# Mutating a minibinder against a Sphingobium sarcosine oxidase subunit gamma family protein

Target sequence: MADNCTLSPLGWRGLWDVTLASGPWRDADEAVLRQPADGRLVFAAAPHRRLVIARRDAPGPALDDLPARLVDVSDNWRVLEITGSGGRELLARGVEIDISPSALPIGGVCQTICAGVPVIVHALDDATIELFITASYAPWLAKWLAASLWVMTGRAG

Starting binder, 71 residues: DDFEEILRRFMEIARRAREKNGPDAEEFFEPYEPRLDELFDEAFDGFDDETYEKFDELFEEMDKALDEEFA

Co-folded model of the target and the binder:
Amino acid sequence: MADNCTLSPLGWRGLWDVTLASGPWRDADEAVLRQPADGRLVFAAAPHRRLVIARRDAPGPALDDLPARLVDVSDNWRVLEITGSGGRELLARGVEIDISPSALPIGGVCQTICAGVPVIVHALDDATIELFITASYAPWLAKWLAASLWVMTGRAG
Amino acid sequence: DDFEEILRRFMEIARRAREKNGPDAEEFFEPYEPRLDELFDEAFDGFDDETYEKFDELFEEMDKALDEEFA
């Protein structure tokens, strides 16, 4: 029997696309993107490109002297919080990659496709997933997830 | 919690529409899709009592339309 999980919109988060003018990010340079240490995430979207994810009202990364372009892309994404022990099982119905705890551990972030929609999956803790959905598809994917949850759990009534 | 209730109400309307129209249920939704999408997007910006009431109003309109098709 499917476990409980719930879907909640979180509003948007601060997201910045940070792209080096040339070459891949190096660890020492990437460390700048993790400041301030407020729980923000740095996701490697490509060798030259990073996505910085923070709270809605947090400051964007300070690039210092790095030769990089910074673009605020917060409006391109919507965030759906999935809470409860059944969240990974729910997402597994639509994602095309392994998101089990061994493949996507707590704190892990991956970019994938869920039911044909580009998403970023963040395993916040053992019972919470933050699903970042391309803004134009967010209403559709929310409805798709609700249908899937209904199959998993709604039959109890 | 309230957003979960909105999703459940949507799925109930979808079930009713499919029960009555079979595979053509999508035609029932077509006039409502722009308003539904707008409200879902509003919910992602900040789900509050006002947003809930807008969904409630729309869902009541849709339920009534389904009732009239079966009358």

The site on this sarcosine oxidase subunit gamma family protein combined a largely hydrophobic helix face, from A138 to W150, with strand residues including L7, P9 and L80. The binder presented its first two helices, with F3, L7, M11, F40 and F44 supplying packing and aspartates pairing with target R78 and K143.

All structures and binding effects described here were computed, not measured. Each mutant was compared with the parent sequence, the best design up to that point.

## R15->H

R15->H was predicted to strengthen binding greatly and was carried forward. The arginine, in helix 1, had made no steady contact, whereas histidine packed against target W150 and hydrogen-bonded to it. A compact polar ring probably suited the indole better than a long, flexible chain. Binder F3 also gained contact with target L80, and binder L7 and F40 with target A142.

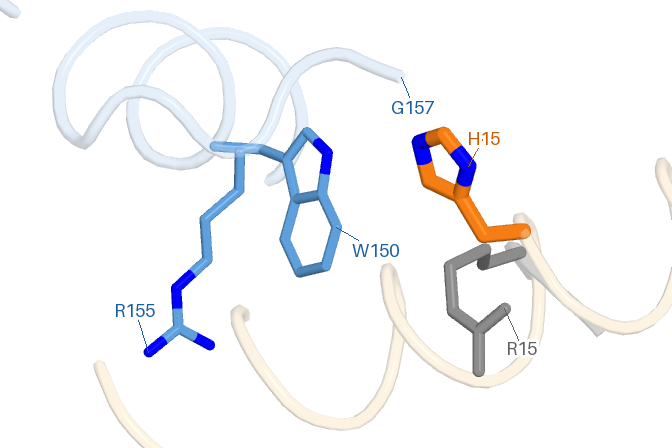
R15->H near target W150 and R155, with the old side chain gray, the new one orange and target residues blue. Each close-up shows one of several predicted models, with close polar atoms joined by dashes; the discussion ignores those that don't recur across predictions.

## E12->R and F44->H

Predicted affinity fell sharply with this pair. Binder position 12 lost target W150. Binder F44, in helix 2, had occupied a pocket of target R78, L80, I133, A138 and A142, but the binder now docked differently, with H44 against W150. The polar imidazole may have suited that pocket poorly.

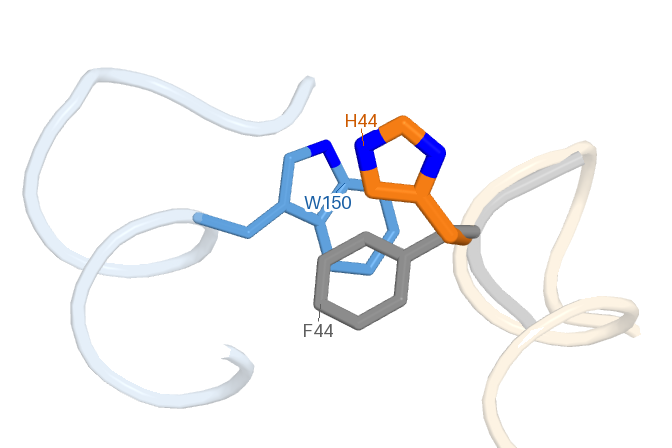
F44->H near target W150, with the old binder laid onto the new pose.

## D1->S and R8->L

These mutations were computed to be favorable, and both entered the parent sequence. Binder S1 gained a hydrogen bond to the backbone of target L7. Binder R8 had only grazed target W150, while leucine packed against both L149 and W150, plausibly extending the hydrophobic interface. Either change could have been responsible.

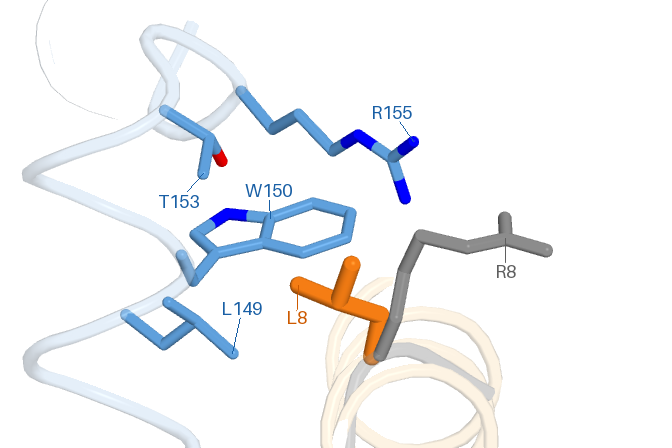
R8->L beside target L149 and W150.

## L7->D and F44->W

This mutant was far less likely to bind, by the model, and had no reliable pose. Aspartate put a charge where binder L7 had met target A146 and L149, and tryptophan may have overfilled the pocket around binder F44.

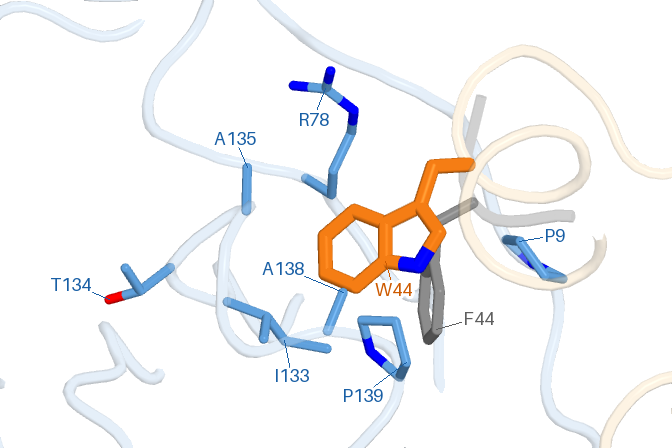
F44->W near target R78, I133 and A138, overlaid on the parent's pose.

## E4->F and A43->R

The modelled interface deteriorated severely, leaving no dependable placement. Binder E4 had touched target T6, L7 and L149 and hydrogen-bonded to the L7 backbone, which a phenyl ring cannot do. Arginine added bulk and charge where binder A43 had skimmed target P9.

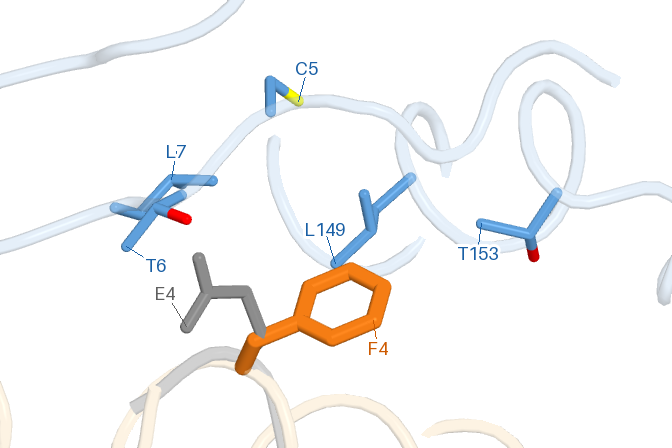
E4->F near target T6, L7 and L149, overlaid on the parent's pose.

## F3->L, E12->D, D41->E and F44->L

The combination was computed to be highly unfavorable, and its pose was uncertain. Binder F3 had covered target P9 and L80, and leucines there and in the position 44 pocket may have left gaps. Binder E12's salt bridge to target R155 and D41's contact with target P139 were also at stake.

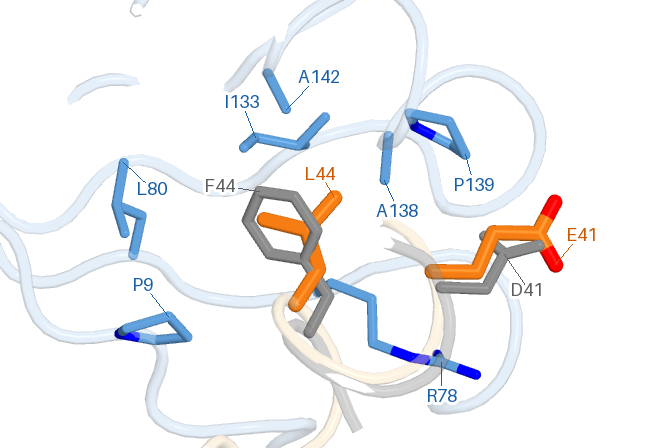
F44->L and D41->E near target L80, I133 and P139, overlaid on the parent's pose.

## F3->A

On its own, F3->A was predicted to weaken binding greatly. No credible pose remained once the ring lying on target P9 and L80 was cut to a methyl group, suggesting that it anchored helix 1 to the strands.

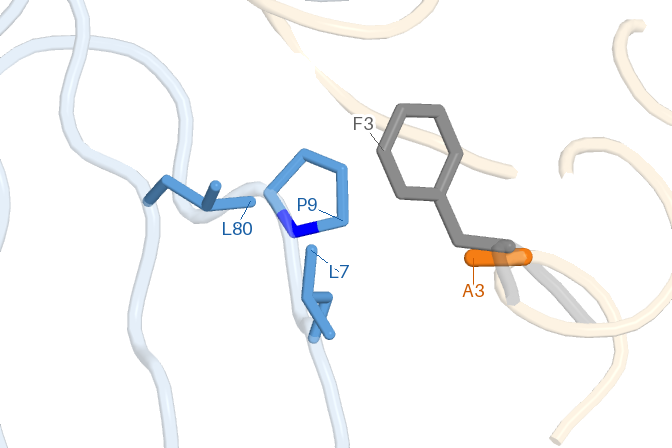
F3->A near target L7, P9 and L80, overlaid on the parent's pose.

## E33->D and D63->E

Predicted affinity fell steeply, and the binder could not be placed reliably. Binder E33, in helix 2, had formed a salt bridge with target K143, while D63, in helix 3, had no steady contact. Aspartate's shorter reach may have mattered, but the contacts hardly explained so large a loss.

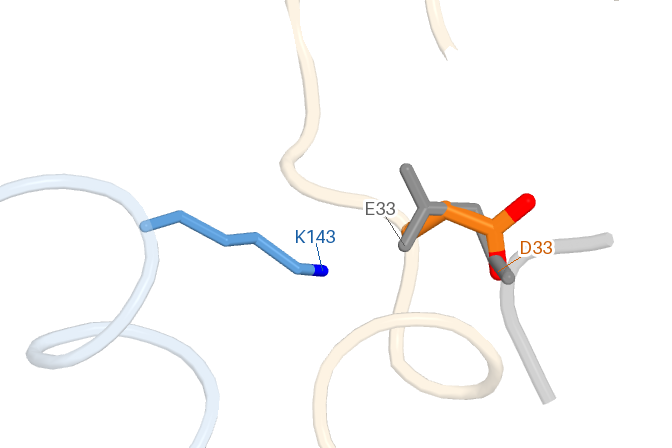
E33->D near target K143, overlaid on the parent's pose.

## E4->T, F10->Y, M11->A and D41->A

The modelled interface improved, and all four mutations were kept. Binder T4 preserved the hydrogen bond to the target L7 backbone, and Y10 reached target A146 as well as K143. Binder A11 still met target A146 and W150 but lost A147, while A41 only brushed target P139. Smaller side chains may have let the helices settle more comfortably, though no mutation was tested alone.

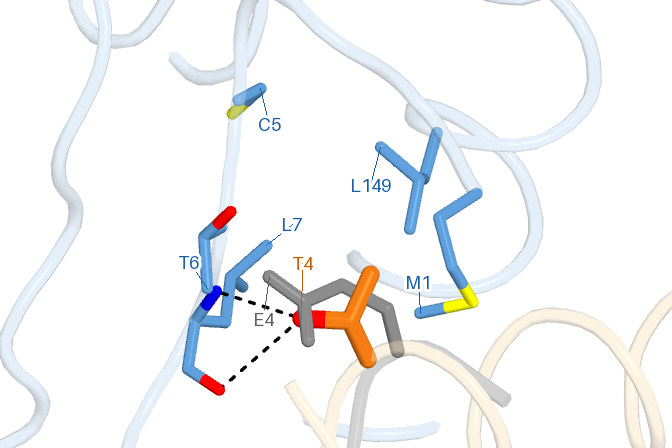
E4->T beside target T6, L7 and L149.

## L8->G, E33->Q, F44->Y and F47->W

Together these were predicted to weaken binding. Glycine, a poor helix former, gave up leucine's packing on target L149, W150 and R155, and glutamine reduced the salt bridge with target K143 to a hydrogen bond. Binder Y44 lost target L80 but hydrogen-bonded to the A138 backbone. Binder loop residue 47 stayed on target P9.

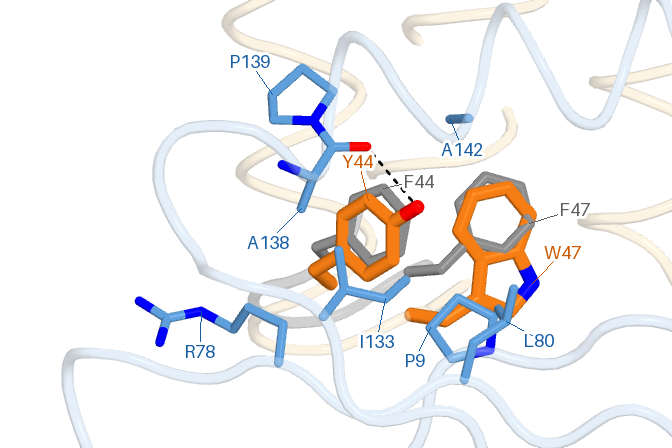
F44->Y and F47->W near target P9, L80 and A138.

## L8->A, E33->D, F44->W and F47->M

By the model, this mutant was much less likely to bind, with no trustworthy pose. It trimmed the leucine facing target L149 and W150 and removed a ring from target P9. E33->D and F44->W had each appeared in another strongly unfavorable mutant, but never alone.

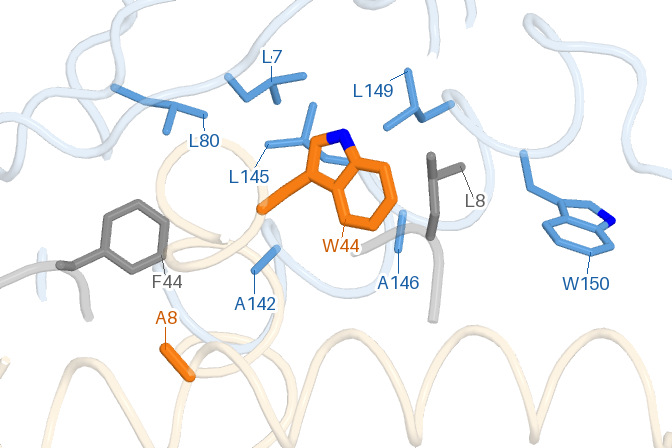
F44->W and L8->A near target L80, L149 and W150, overlaid on the parent's pose.

## L7->A, Y10->T, H15->Y and D45->M

This set was computed to be very unfavorable. Binder position 7 lost target L7 and A142, position 10 lost target A146, and methionine traded the salt bridge with target R78 for packing on W12 and R78. Binder Y15 newly reached target A156, but this apparently could not offset the losses.

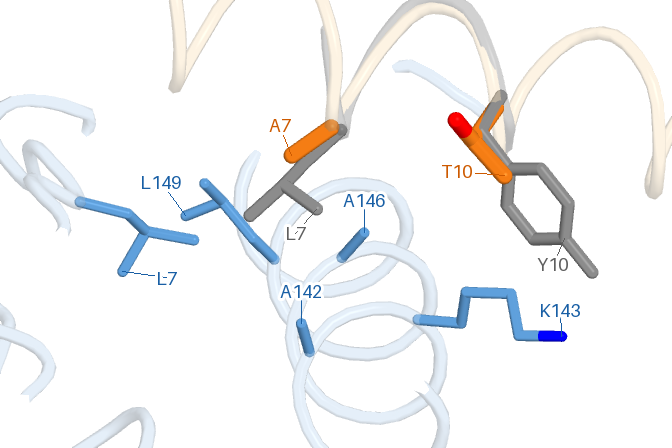
L7->A and Y10->T near target L7, A142 and A146.

## E5->Q

E5->Q left predicted affinity essentially unchanged and was not retained. Glutamine lost the glutamate's contact with target M1, suggesting that this terminal contact contributed little.

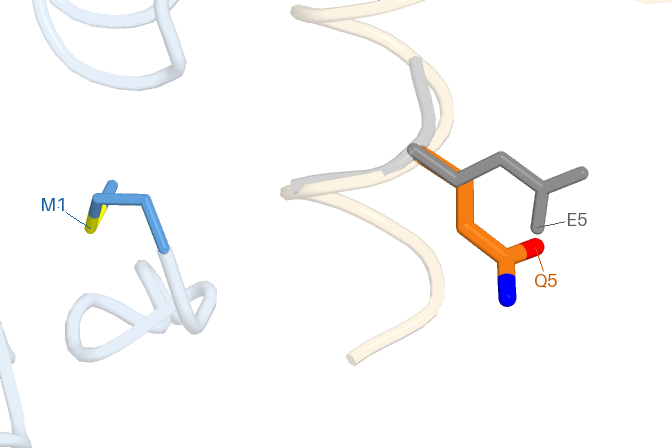
E5->Q near target M1.

## E19->R, L36->V, D45->E and G46->N

These changes were computed to be roughly neutral, and the parent sequence stood. Binder E45 kept the salt bridge to target R78, so either acid seemed adequate. The other positions made no steady target contact before or after.

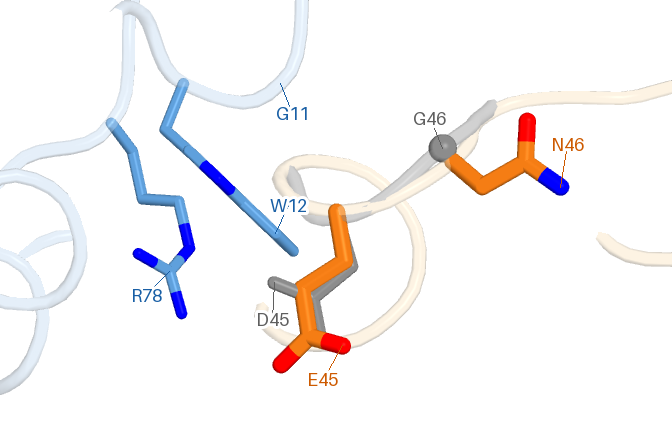
D45->E and G46->N near target G11, W12 and R78.

## F3->W, E5->R, L7->Q and F44->A

The modelled interface deteriorated drastically, and no pose was convincing. Alanine presumably left the position 44 pocket empty, glutamine brought a polar group toward target L7, A142 and A146, and tryptophan may have crowded target P9 and L80.

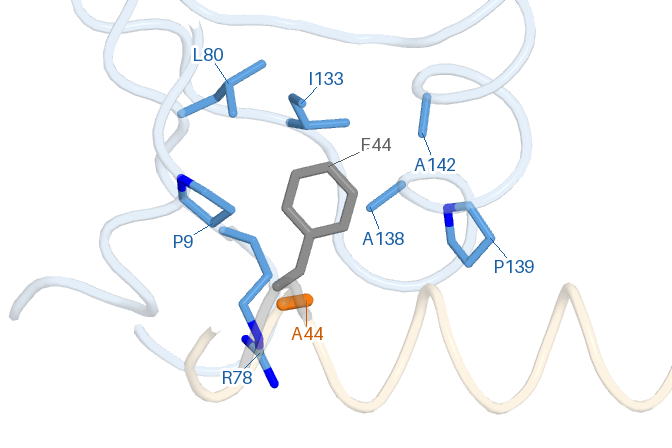
F44->A near target L80, I133 and A142, overlaid on the parent's pose.

## S1->N and Y10->K

Predicted affinity fell. Binder S1 by now touched the target only lightly, whereas asparagine met target T6 and hydrogen-bonded to S8 and the L7 backbone. Binder K10, however, lost target A146 and remained beside K143, where like charges may have repelled.

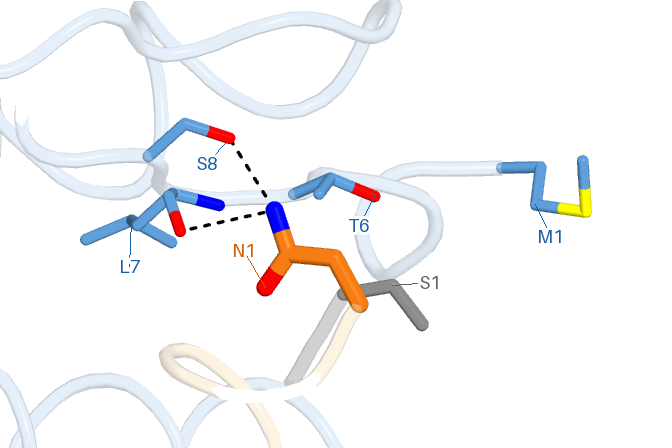
S1->N beside target T6, L7 and S8.

## F3->Y, E12->H, E33->K and D37->E

This mutant was predicted to bind far more weakly. Both salt bridges to target K143 vanished, possibly because of the charge reversal at binder position 33. Binder Y3 exchanged target L80 for S8, and F40 lost target P139 and A142, although H12 stayed on target W150.

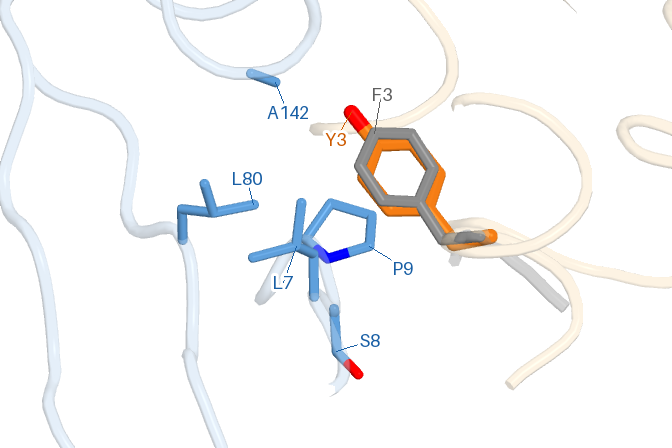
F3->Y near target S8, P9 and L80.

## L8->M, A11->V, E12->P and F40->I

The model rated this mutant less likely to bind. Binder M8 added target A146, but V11 shifted from A146 to A147, I40 lost target A142, and H15 left target W150. Proline, lacking a backbone NH, may have distorted helix 1.

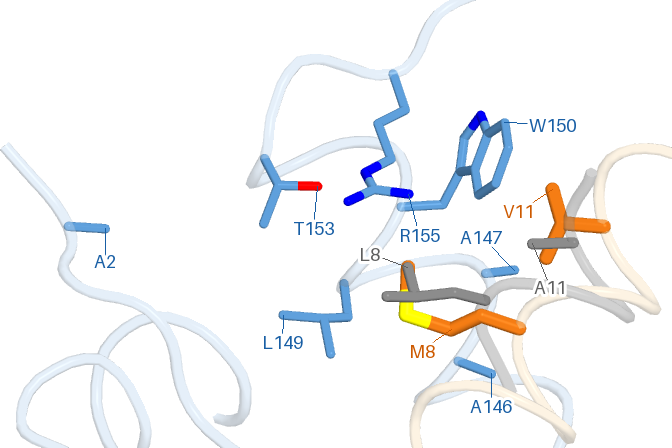
L8->M and A11->V near target A146, A147 and W150.

## R16->T, E19->R, D37->N and E38->A

The modelled interface was about as good as before, and these mutations were not kept. Binder N37 replaced the salt bridge to target K143 with a hydrogen bond, perhaps sufficient with binder E33 still present. The other positions had no steady contact in either form.

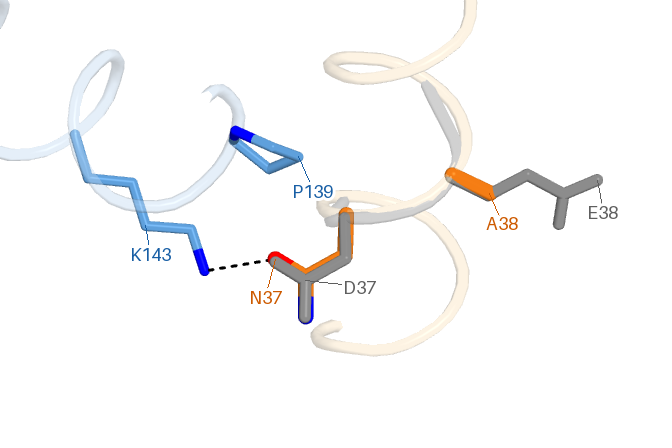
D37->N and E38->A near target P139 and K143.

## The final design and the target's preferences

The best design combined D1->S, E4->T, R8->L, F10->Y, M11->A, R15->H and D41->A, and was far more likely to bind than the start, by the model.

Final sequence: SDFTEILLRYAEIAHRAREKNGPDAEEFFEPYEPRLDELFAEAFDGFDDETYEKFDELFEEMDKALDEEFA

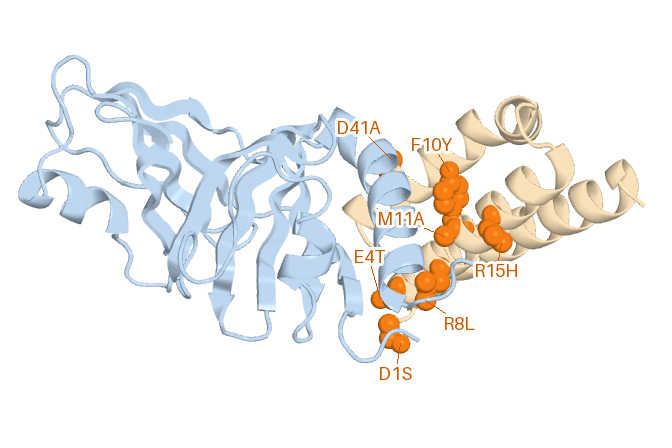
The final complex, with the target pale blue, the binder pale orange and mutated side chains as orange spheres.

The predictions favored a hydrophobic core: binder F3 on target L7, P9 and L80, binder L7 and F40 against the target helix around A142, and binder F44 in the pocket by target I133. Around target W150 they favored histidine at binder position 15 and leucine at 8, with threonine at 4 hydrogen-bonding to the target strand. Acids at binder positions 33, 37 and 45 complemented target K143 and R78, although asparagine at 37 appeared tolerable.

The predictions disfavored mutants that shrank the core side chains, made them polar, enlarged F44, placed lysine near target K143, or put glycine or proline in helix 1. Among these preferences, only F3 and H15 rested on single mutations; the rest were inferred from combinations.